Q: The target is a DUF5329 domain-containing protein, with this sequence: MSRPARVIAILAALLAGTAYAVNDHAEIQHLLSTIGSSGCTFIRNGQDHPAEEAEDHLRMKYRRAGTRITTAEAFIERLASKSSWTGRPYLIRCGADAAVPSANWLTNRLDQFRTARSGT

The starting minibinder is: MSELELASEGWIPLGEVAYDVAKLARQPSPEALRLLREAYAFVVRAGRRATDPRLRRAYRSLREVTRRIIERQERQ

Co-folded model of the target and the binder:
Amino acid sequence: MSRPARVIAILAALLAGTAYAVNDHAEIQHLLSTIGSSGCTFIRNGQDHPAEEAEDHLRMKYRRAGTRITTAEAFIERLASKSSWTGRPYLIRCGADAAVPSANWLTNRLDQFRTARSGT
Amino acid sequence: MSELELASEGWIPLGEVAYDVAKLARQPSPEALRLLREAYAFVVRAGRRATDPRLRRAYRSLREVTRRIIERQERQ
Repeated sequence: MSRPARVIAILAALLAGTAYAVNDHAEIQHLLSTIGSSGCTFIRNGQDHPAEEAEDHLRMKYRRAGTRITTAEAFIERLASKSSWTGRPYLIRCGADAAVPSANWLTNRLDQFRTARSGT
Repeated sequence: MSELELASEGWIPLGEVAYDVAKLARQPSPEALRLLREAYAFVVRAGRRATDPRLRRAYRSLREVTRRIIERQERQ
């Protein structure tokens, strides 16, 4: 008798934790896909990269980070904001607009994604 | 902090700097040569700090490749 309530609570916590992990991964996958389909120029260390190369690069960093990156905010801050070997900020230039820090661009895209989901 | 410690272990920066060296080799310019020299200095430092033998060998190989690319571009 005491076990059914604990089993239900444990299962609910496991399902909730799984849902959070899926949502966090889904947010990171959304950011990666948004980069690759953006048509923007990504700038690392003063060198231009097409959007598809930038996506591939950040997927490599994400894979190598493994389980140590679990949130979209950590993904942006720790992997997608600065060069891992120079420390210089990544920049994004879309169309004729001035280049902006990738951290700001990605944060805006994350907010948009979260806003669209909260309508559900 | 722990993410900086993971970067100092070197597998993430190894991947980025290797990609950047390869791109700069295909696109010679005075700016590319300047960045290649910066990459060489980083690769030397990272290789000395790496404790994993596989990682040390990878940085040593990249150092040698980067040096050859630099020497080729300095001749041009």

A: All effects on binding here are estimated from modeled structures, and none has been tested experimentally.

Q: The first design is P13I/L24F/L35E. Binder P13 rests on target S84, L24 on target Q47, and L35 on target N45 and W85. What do the mutations do to binding?

A: They are predicted to impair it greatly, so the starting design remains the parent. I13 and F24 keep the same partners, while E35 takes over binder E38's salt bridge to target R88. Losing leucine's packing may be the cost, though no mutation is isolated.

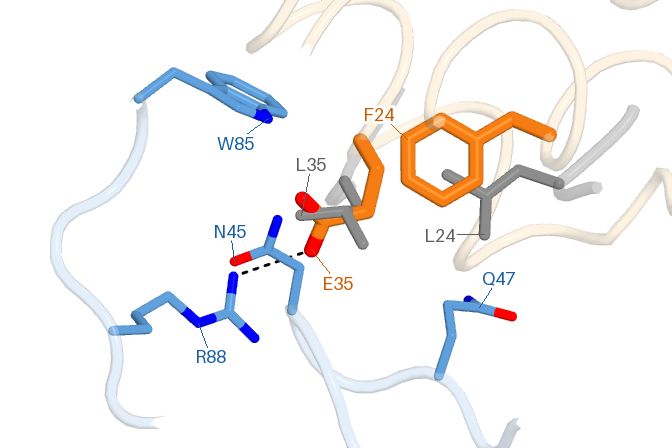
L35E and L24F near target N45, Q47, W85 and R88, with old side chains gray, new ones orange and target residues blue. In every panel, a dashed line is a polar contact in that particular model; the description keeps to bonds found in a majority of the models.

Q: Binder L4 has no steady contact, and Y19 grazes target R44 and E53. Does L4E/Y19F weaken or strengthen the association?

A: Neither appreciably, in the model, and the parent stays. E4 remains free and F19 lies against target H57, suggesting that the tyrosine hydroxyl contributes little.

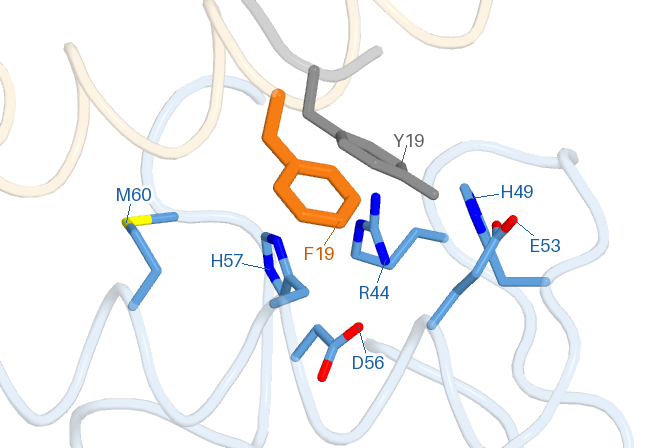
Y19F near target R44, E53 and H57.

Q: Binder E16 forms salt bridges with target R44 and K61 and hydrogen bonds with S83, S84 and Y90. Binder L35 and E38 flank target W85. Does E16D/L35A/E38Q lose or gain affinity?

A: It loses a great deal of predicted affinity. The binder shifts, and D16 keeps target K61, S84 and Y90 but loses R44 and S83. A35 and Q38 hardly reach target W85, and the R88 bridge disappears. Shorter reach and lost charge may both matter.

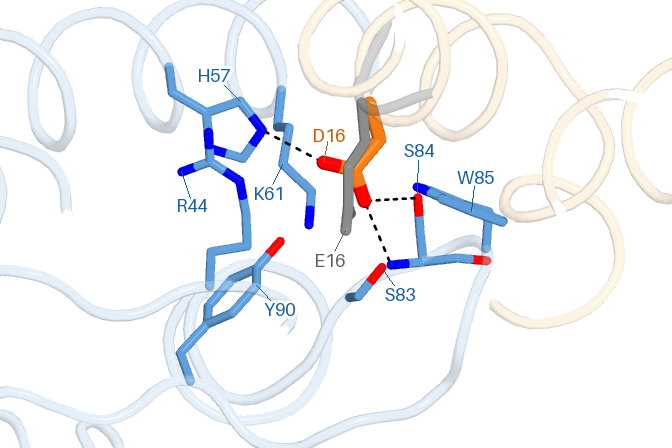
E16D among target R44, K61, S84 and Y90, with the old binder overlaid on the new pose.

Q: E16Q/K23M changes that same glutamate and binder K23, which contacts target D48, H49 and E53. Explain its effect on binding.

A: Modeled binding is severely impaired. In a shifted pose, Q16 hydrogen-bonds to target K61 and Y90, while M23 only skims target H49 and E53. Neutral side chains cannot replace the salt bridges, a likely cause.

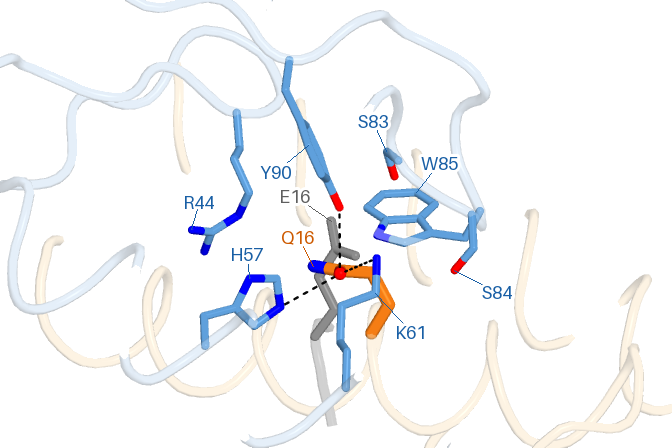
E16Q beside target R44, K61, W85 and Y90.

Q: Does P13Q/Y19F/K23F weaken or strengthen the association? Binder P13 touches target S84, Y19 makes only glancing contacts, and K23 pairs with target E53.

A: It is predicted to strengthen it, and becomes the parent. The pose shifts, Q13 hydrogen-bonds to the backbone of target S84, F19 meets target L15, E53, D56, H57 and M60, and F23 rests on target H49. The added bond or the broader packing could be responsible.

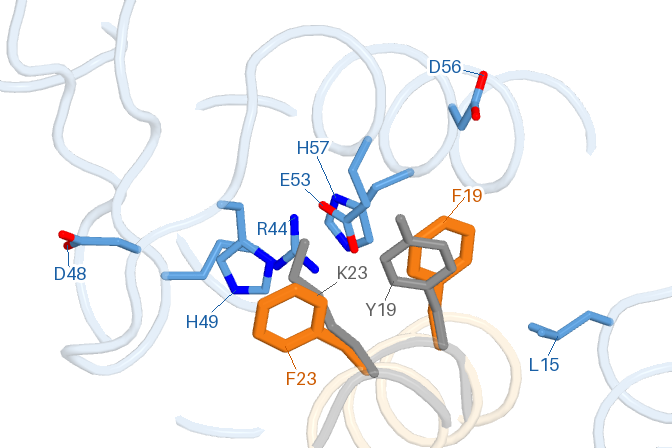
Y19F and K23F near target L15, H49, E53 and H57, with the old binder overlaid on the new pose.

Q: Binder W11 bonds through its backbone to target R64, and F19 covers the patch around target H57. Does W11R/F19T lose or gain affinity?

A: It gains predicted affinity and is the new parent. R11 keeps the backbone bond and adds packing against target R64. T19 makes little contact, but binder E5 now lies against target R68, and binder D20 bonds to target N45. A ring at 19 seems dispensable, though neither mutation can be credited alone.

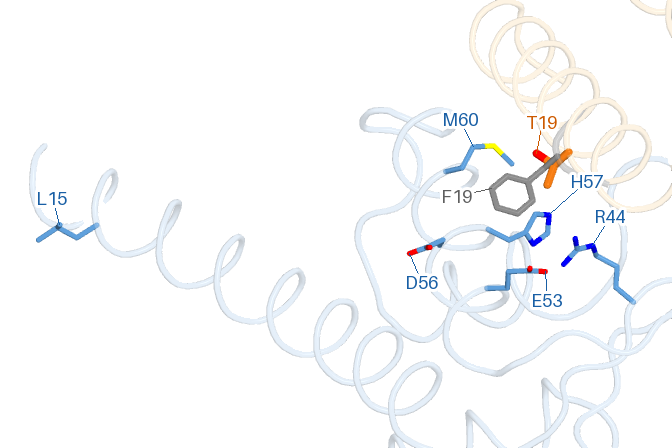
F19T near target R44, H57 and M60.

Q: Binder E5 pairs with target R68, Q13 bonds to target S84, and E38 pairs with target R88. What does E5M/Q13H/E38D do to binding?

A: It impairs computed binding. M5 has no stable partner, while H13 and D38 merely pack against target S84 and W85, respectively. The missing salt bridges and hydrogen bond probably account for it.

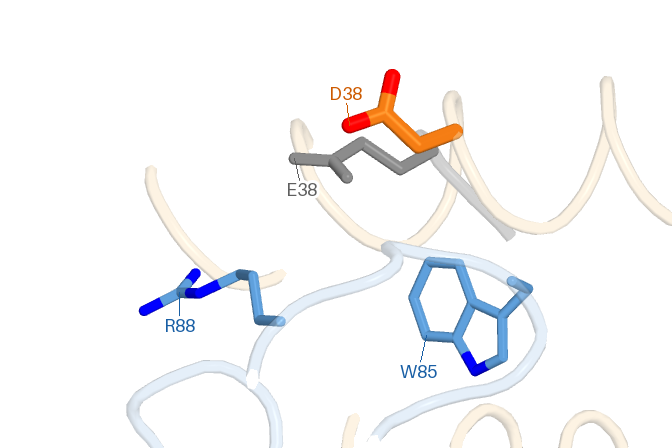
E38D beside target W85 and R88.

Q: Binder E16 sits in its polar network, T19 grazes the target, and D20 engages target R44, N45 and W85. Does E16L/T19L/D20L weaken or strengthen the association?

A: It weakens the predicted association drastically, leaving no reliable placement for the binder. Presumably leucines cannot satisfy the charged and polar groups that surround the carboxylates.

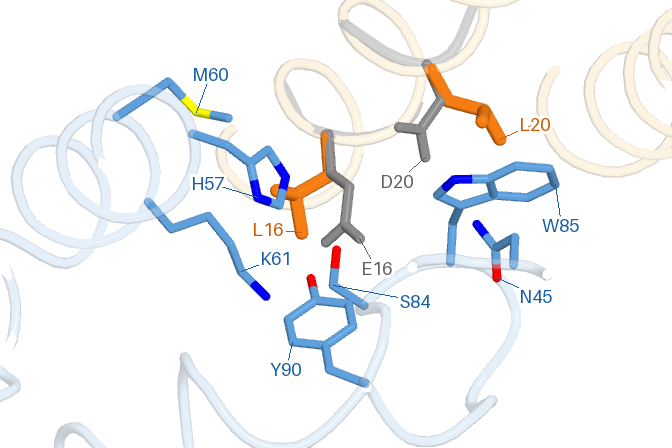
E16L and D20L overlaid on the parent's pose, near target N45, K61, W85 and Y90.

Q: Binder E9 brushes target S84, R11 contacts target R64, and E16 pairs with target K61. Does E9A/R11M/E16Y lose or gain affinity?

A: It is expected to lose affinity. A9 grazes target R68, M11 has no lasting contact, and Y16 lies against target M60, K61 and R64, bonding to K61's backbone. That packing seems a poor substitute for glutamate's network.

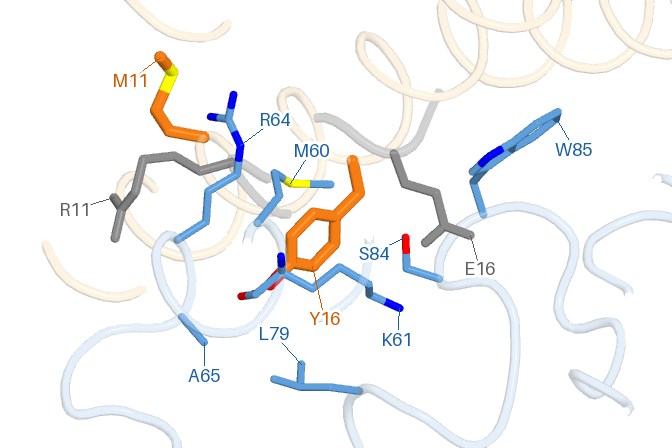
E16Y and R11M near target M60, K61 and R64.

Q: Explain what L4Q/S8D/L35M does to binding. Binder L4 skims target R68, S8 bonds to target R64's backbone, and L35 touches target N45 and W85.

A: It impairs binding in the model. Q4 packs against target R68, D8 trades its backbone partner for a salt bridge to that arginine, and M35 keeps leucine's neighbors. These contacts do not clearly explain the decline.

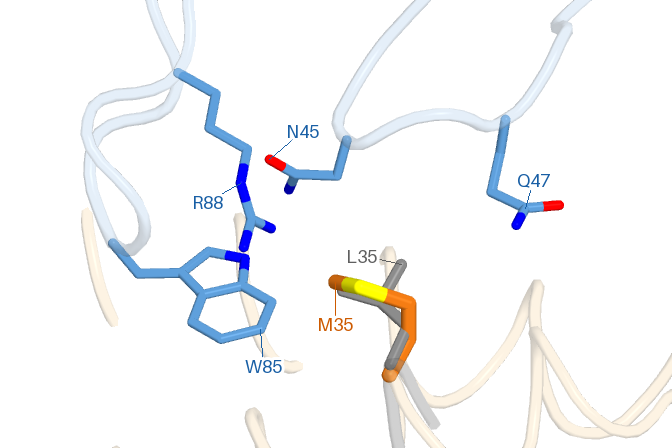
L35M beside target N45 and W85.

Q: Binder R11 leans on target R64, and F42 on target W85. Does R11K/F42M weaken or strengthen the association?

A: The prediction is that it weakens it. K11 retains only the backbone bond. M42 still touches target W85, but binder L35 no longer does, so thinner packing at either site may be the reason.

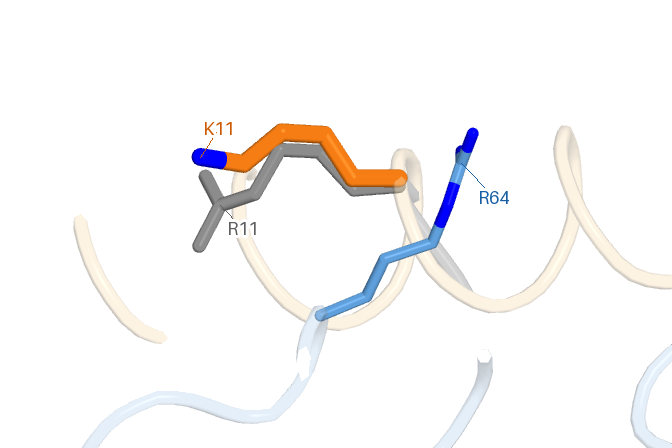
R11K beside target R64.

Q: Binder F23 rests on target Q47 and H49, and E31 just reaches target Q47. Does F23Y/E31V lose or gain affinity?

A: It loses modeled affinity. The binder adopts a different pose, with Y23 on target M60 and R64 and V31 on target D56. Such a rearrangement makes a local cause hard to assign.

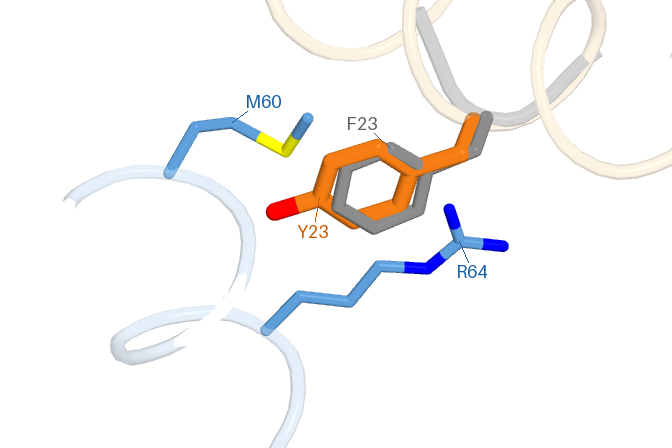
F23Y with target M60 and R64, the old binder overlaid on the new pose.

Q: Binder E5 and E38 pair with target R68 and R88, respectively, and F42 touches target W85. What does E5L/E38Q/F42W do to binding?

A: It is predicted to impair it. Both salt bridges go, and binder L35 leaves target N45 and W85. W42 adds a hydrogen bond to target W85's backbone, apparently too little to compensate.

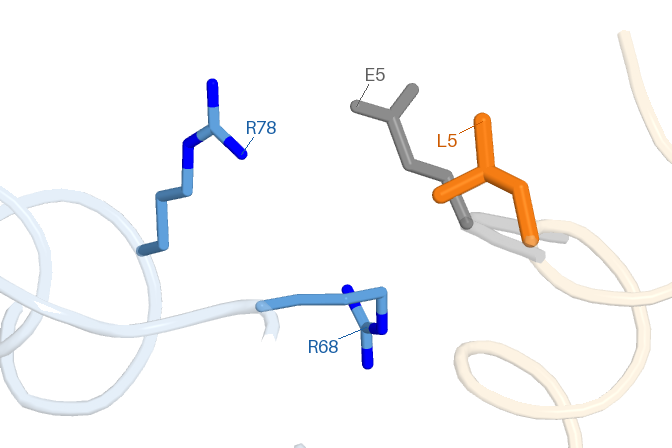
E5L near target R68 and R78.

Q: Does L4E/F23K weaken or strengthen the association? Binder L4 grazes target R68, and F23 lies on target Q47 and H49.

A: It does neither noticeably in the prediction, so the parent is kept. E4 finds no steady partner, while K23 bonds to target D48's backbone and H49 and pairs with E53. These polar contacts seem to be worth about as much as the ring's packing.

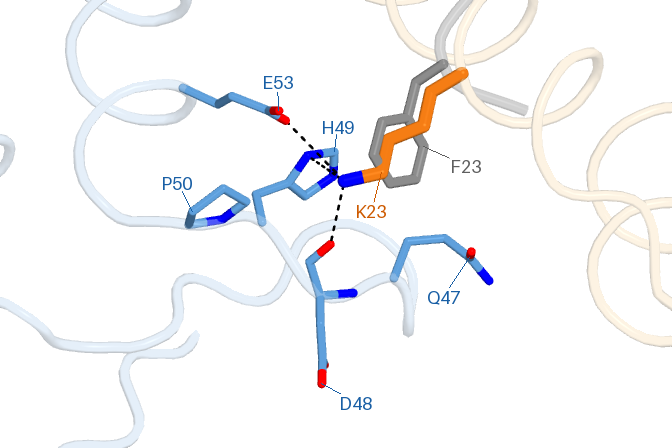
F23K among target Q47, D48, H49 and E53.

Q: Binder S8 bonds to target R64's backbone, and F42 sits against target W85. Does S8D/F42V lose or gain affinity?

A: Computed affinity falls. D8 pairs with target R68 and V42 still touches target W85, but binder L35 loses that tryptophan. Reduced cover around its ring, or losing serine's bond, may outweigh the new contacts.

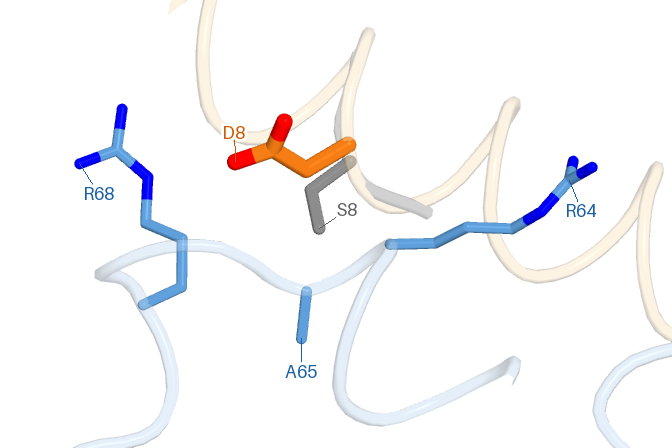
S8D near target R64, A65 and R68.

Q: Binder I12 nestles among target K61, R64 and A65, while R26 has no regular contact. Explain what I12E/R26H does to binding.

A: It impairs predicted binding. E12 leaves that patch for target S84, and H26 stays uninvolved. Position 12 is the likelier cause: the stems of lysine and arginine offer nonpolar surface that suits isoleucine, despite their charged tips.

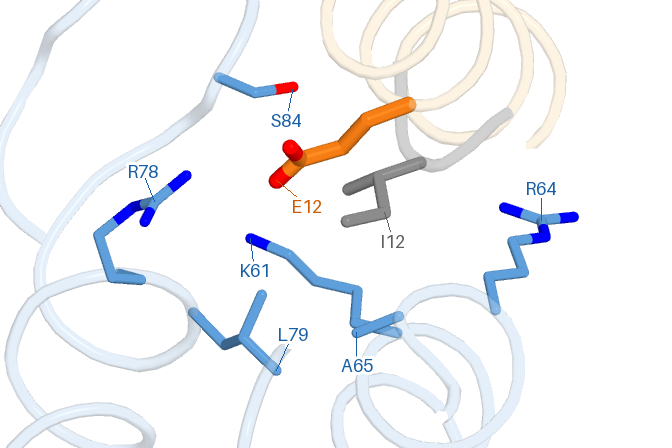
I12E near target K61, R64, A65 and S84.

Q: Binder E16 and D20 form salt bridges to target K61 and R44, respectively. Does E16Y/D20Q weaken or strengthen the association?

A: It is expected to weaken it sharply, and no trustworthy pose emerges. Removing both negative charges probably leaves this basic patch without suitable partners.

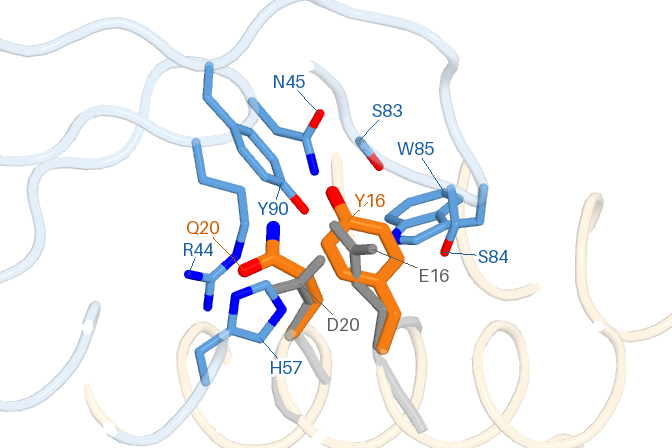
E16Y and D20Q overlaid on the parent's pose, near target R44, N45, S84 and W85.

Q: Binder E9 skims target S84, I12 fills the patch by target A65, and L35 touches target N45 and W85. Does E9R/I12R/L35F lose or gain affinity?

A: It suffers a large predicted loss. The pose shifts, R9 has no stable contact, and F35 lies on target N45 and G46. R12 sits close to target R68 and R78, so charge repulsion plausibly contributes.

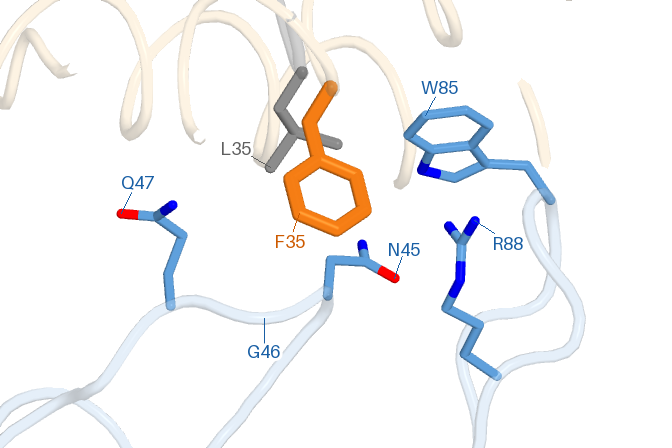
L35F near target N45, G46 and W85.

Q: Binder R11 contacts target R64, E16 holds its polar network, and L24 touches target Q47. What does R11M/E16D/L24R do to binding?

A: It greatly impairs modeled binding, and the binder cannot be placed with confidence. Aspartate may be too short despite keeping the charge, though the other mutations could share the blame.

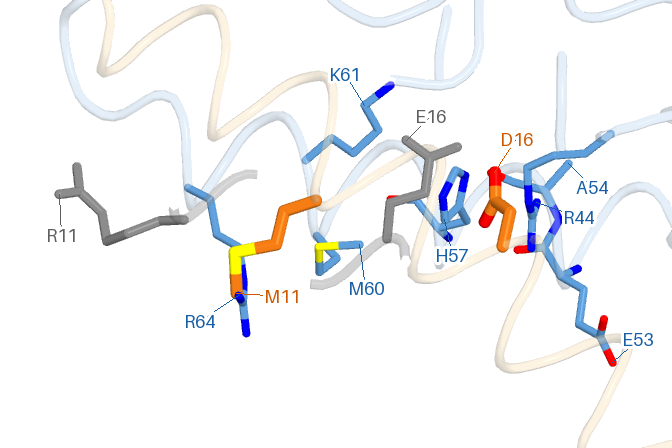
E16D and R11M overlaid on the parent's pose, near target R44, H57, K61 and R64.

Q: Which design is best overall?

A: The one carrying W11R/P13Q/Y19T/K23F relative to the start. It is predicted to bind far better than the starting design, with a confidently modeled interface. Its sequence is: MSELELASEGRIQLGEVATDVAFLARQPSPEALRLLREAYAFVVRAGRRATDPRLRRAYRSLREVTRRIIERQERQ

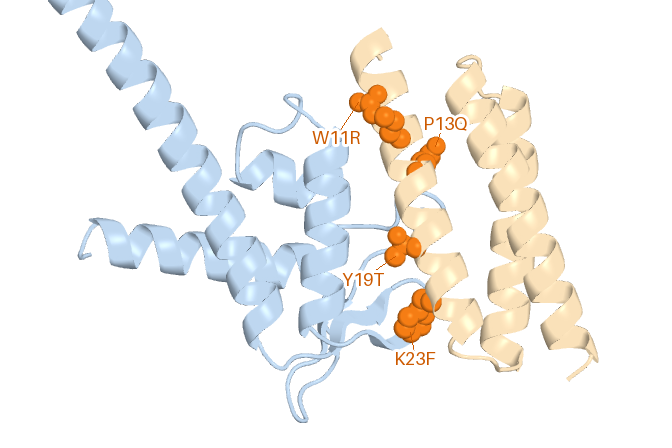
The final complex, with the target pale blue, the binder pale orange and side chains that differ from the start as orange spheres.

Q: What does this target want from a binder?

A: The predictions favor an acidic center on the binder's first helix. E16 reaches target K61, S83, S84 and Y90, while D20 engages target R44, N45 and W85. Every design replacing E16 fares worse, although each also carries other mutations.

Along that helix, they favor nonpolar I12 against target K61, R64 and A65, with S8 and R11 at target R64, E5 at target R68, and Q13 bonding to target S84's backbone. Position 19 can be small, and 23 appears to accept phenylalanine or lysine.

Target W85, on a loop, is surrounded by binder V17 and the second helix's L35, E38, A39 and F42, with E38 also pairing with target R88. The models argue against loosening that cluster, shortening or neutralizing the salt-bridging acids, or placing either charge at position 12.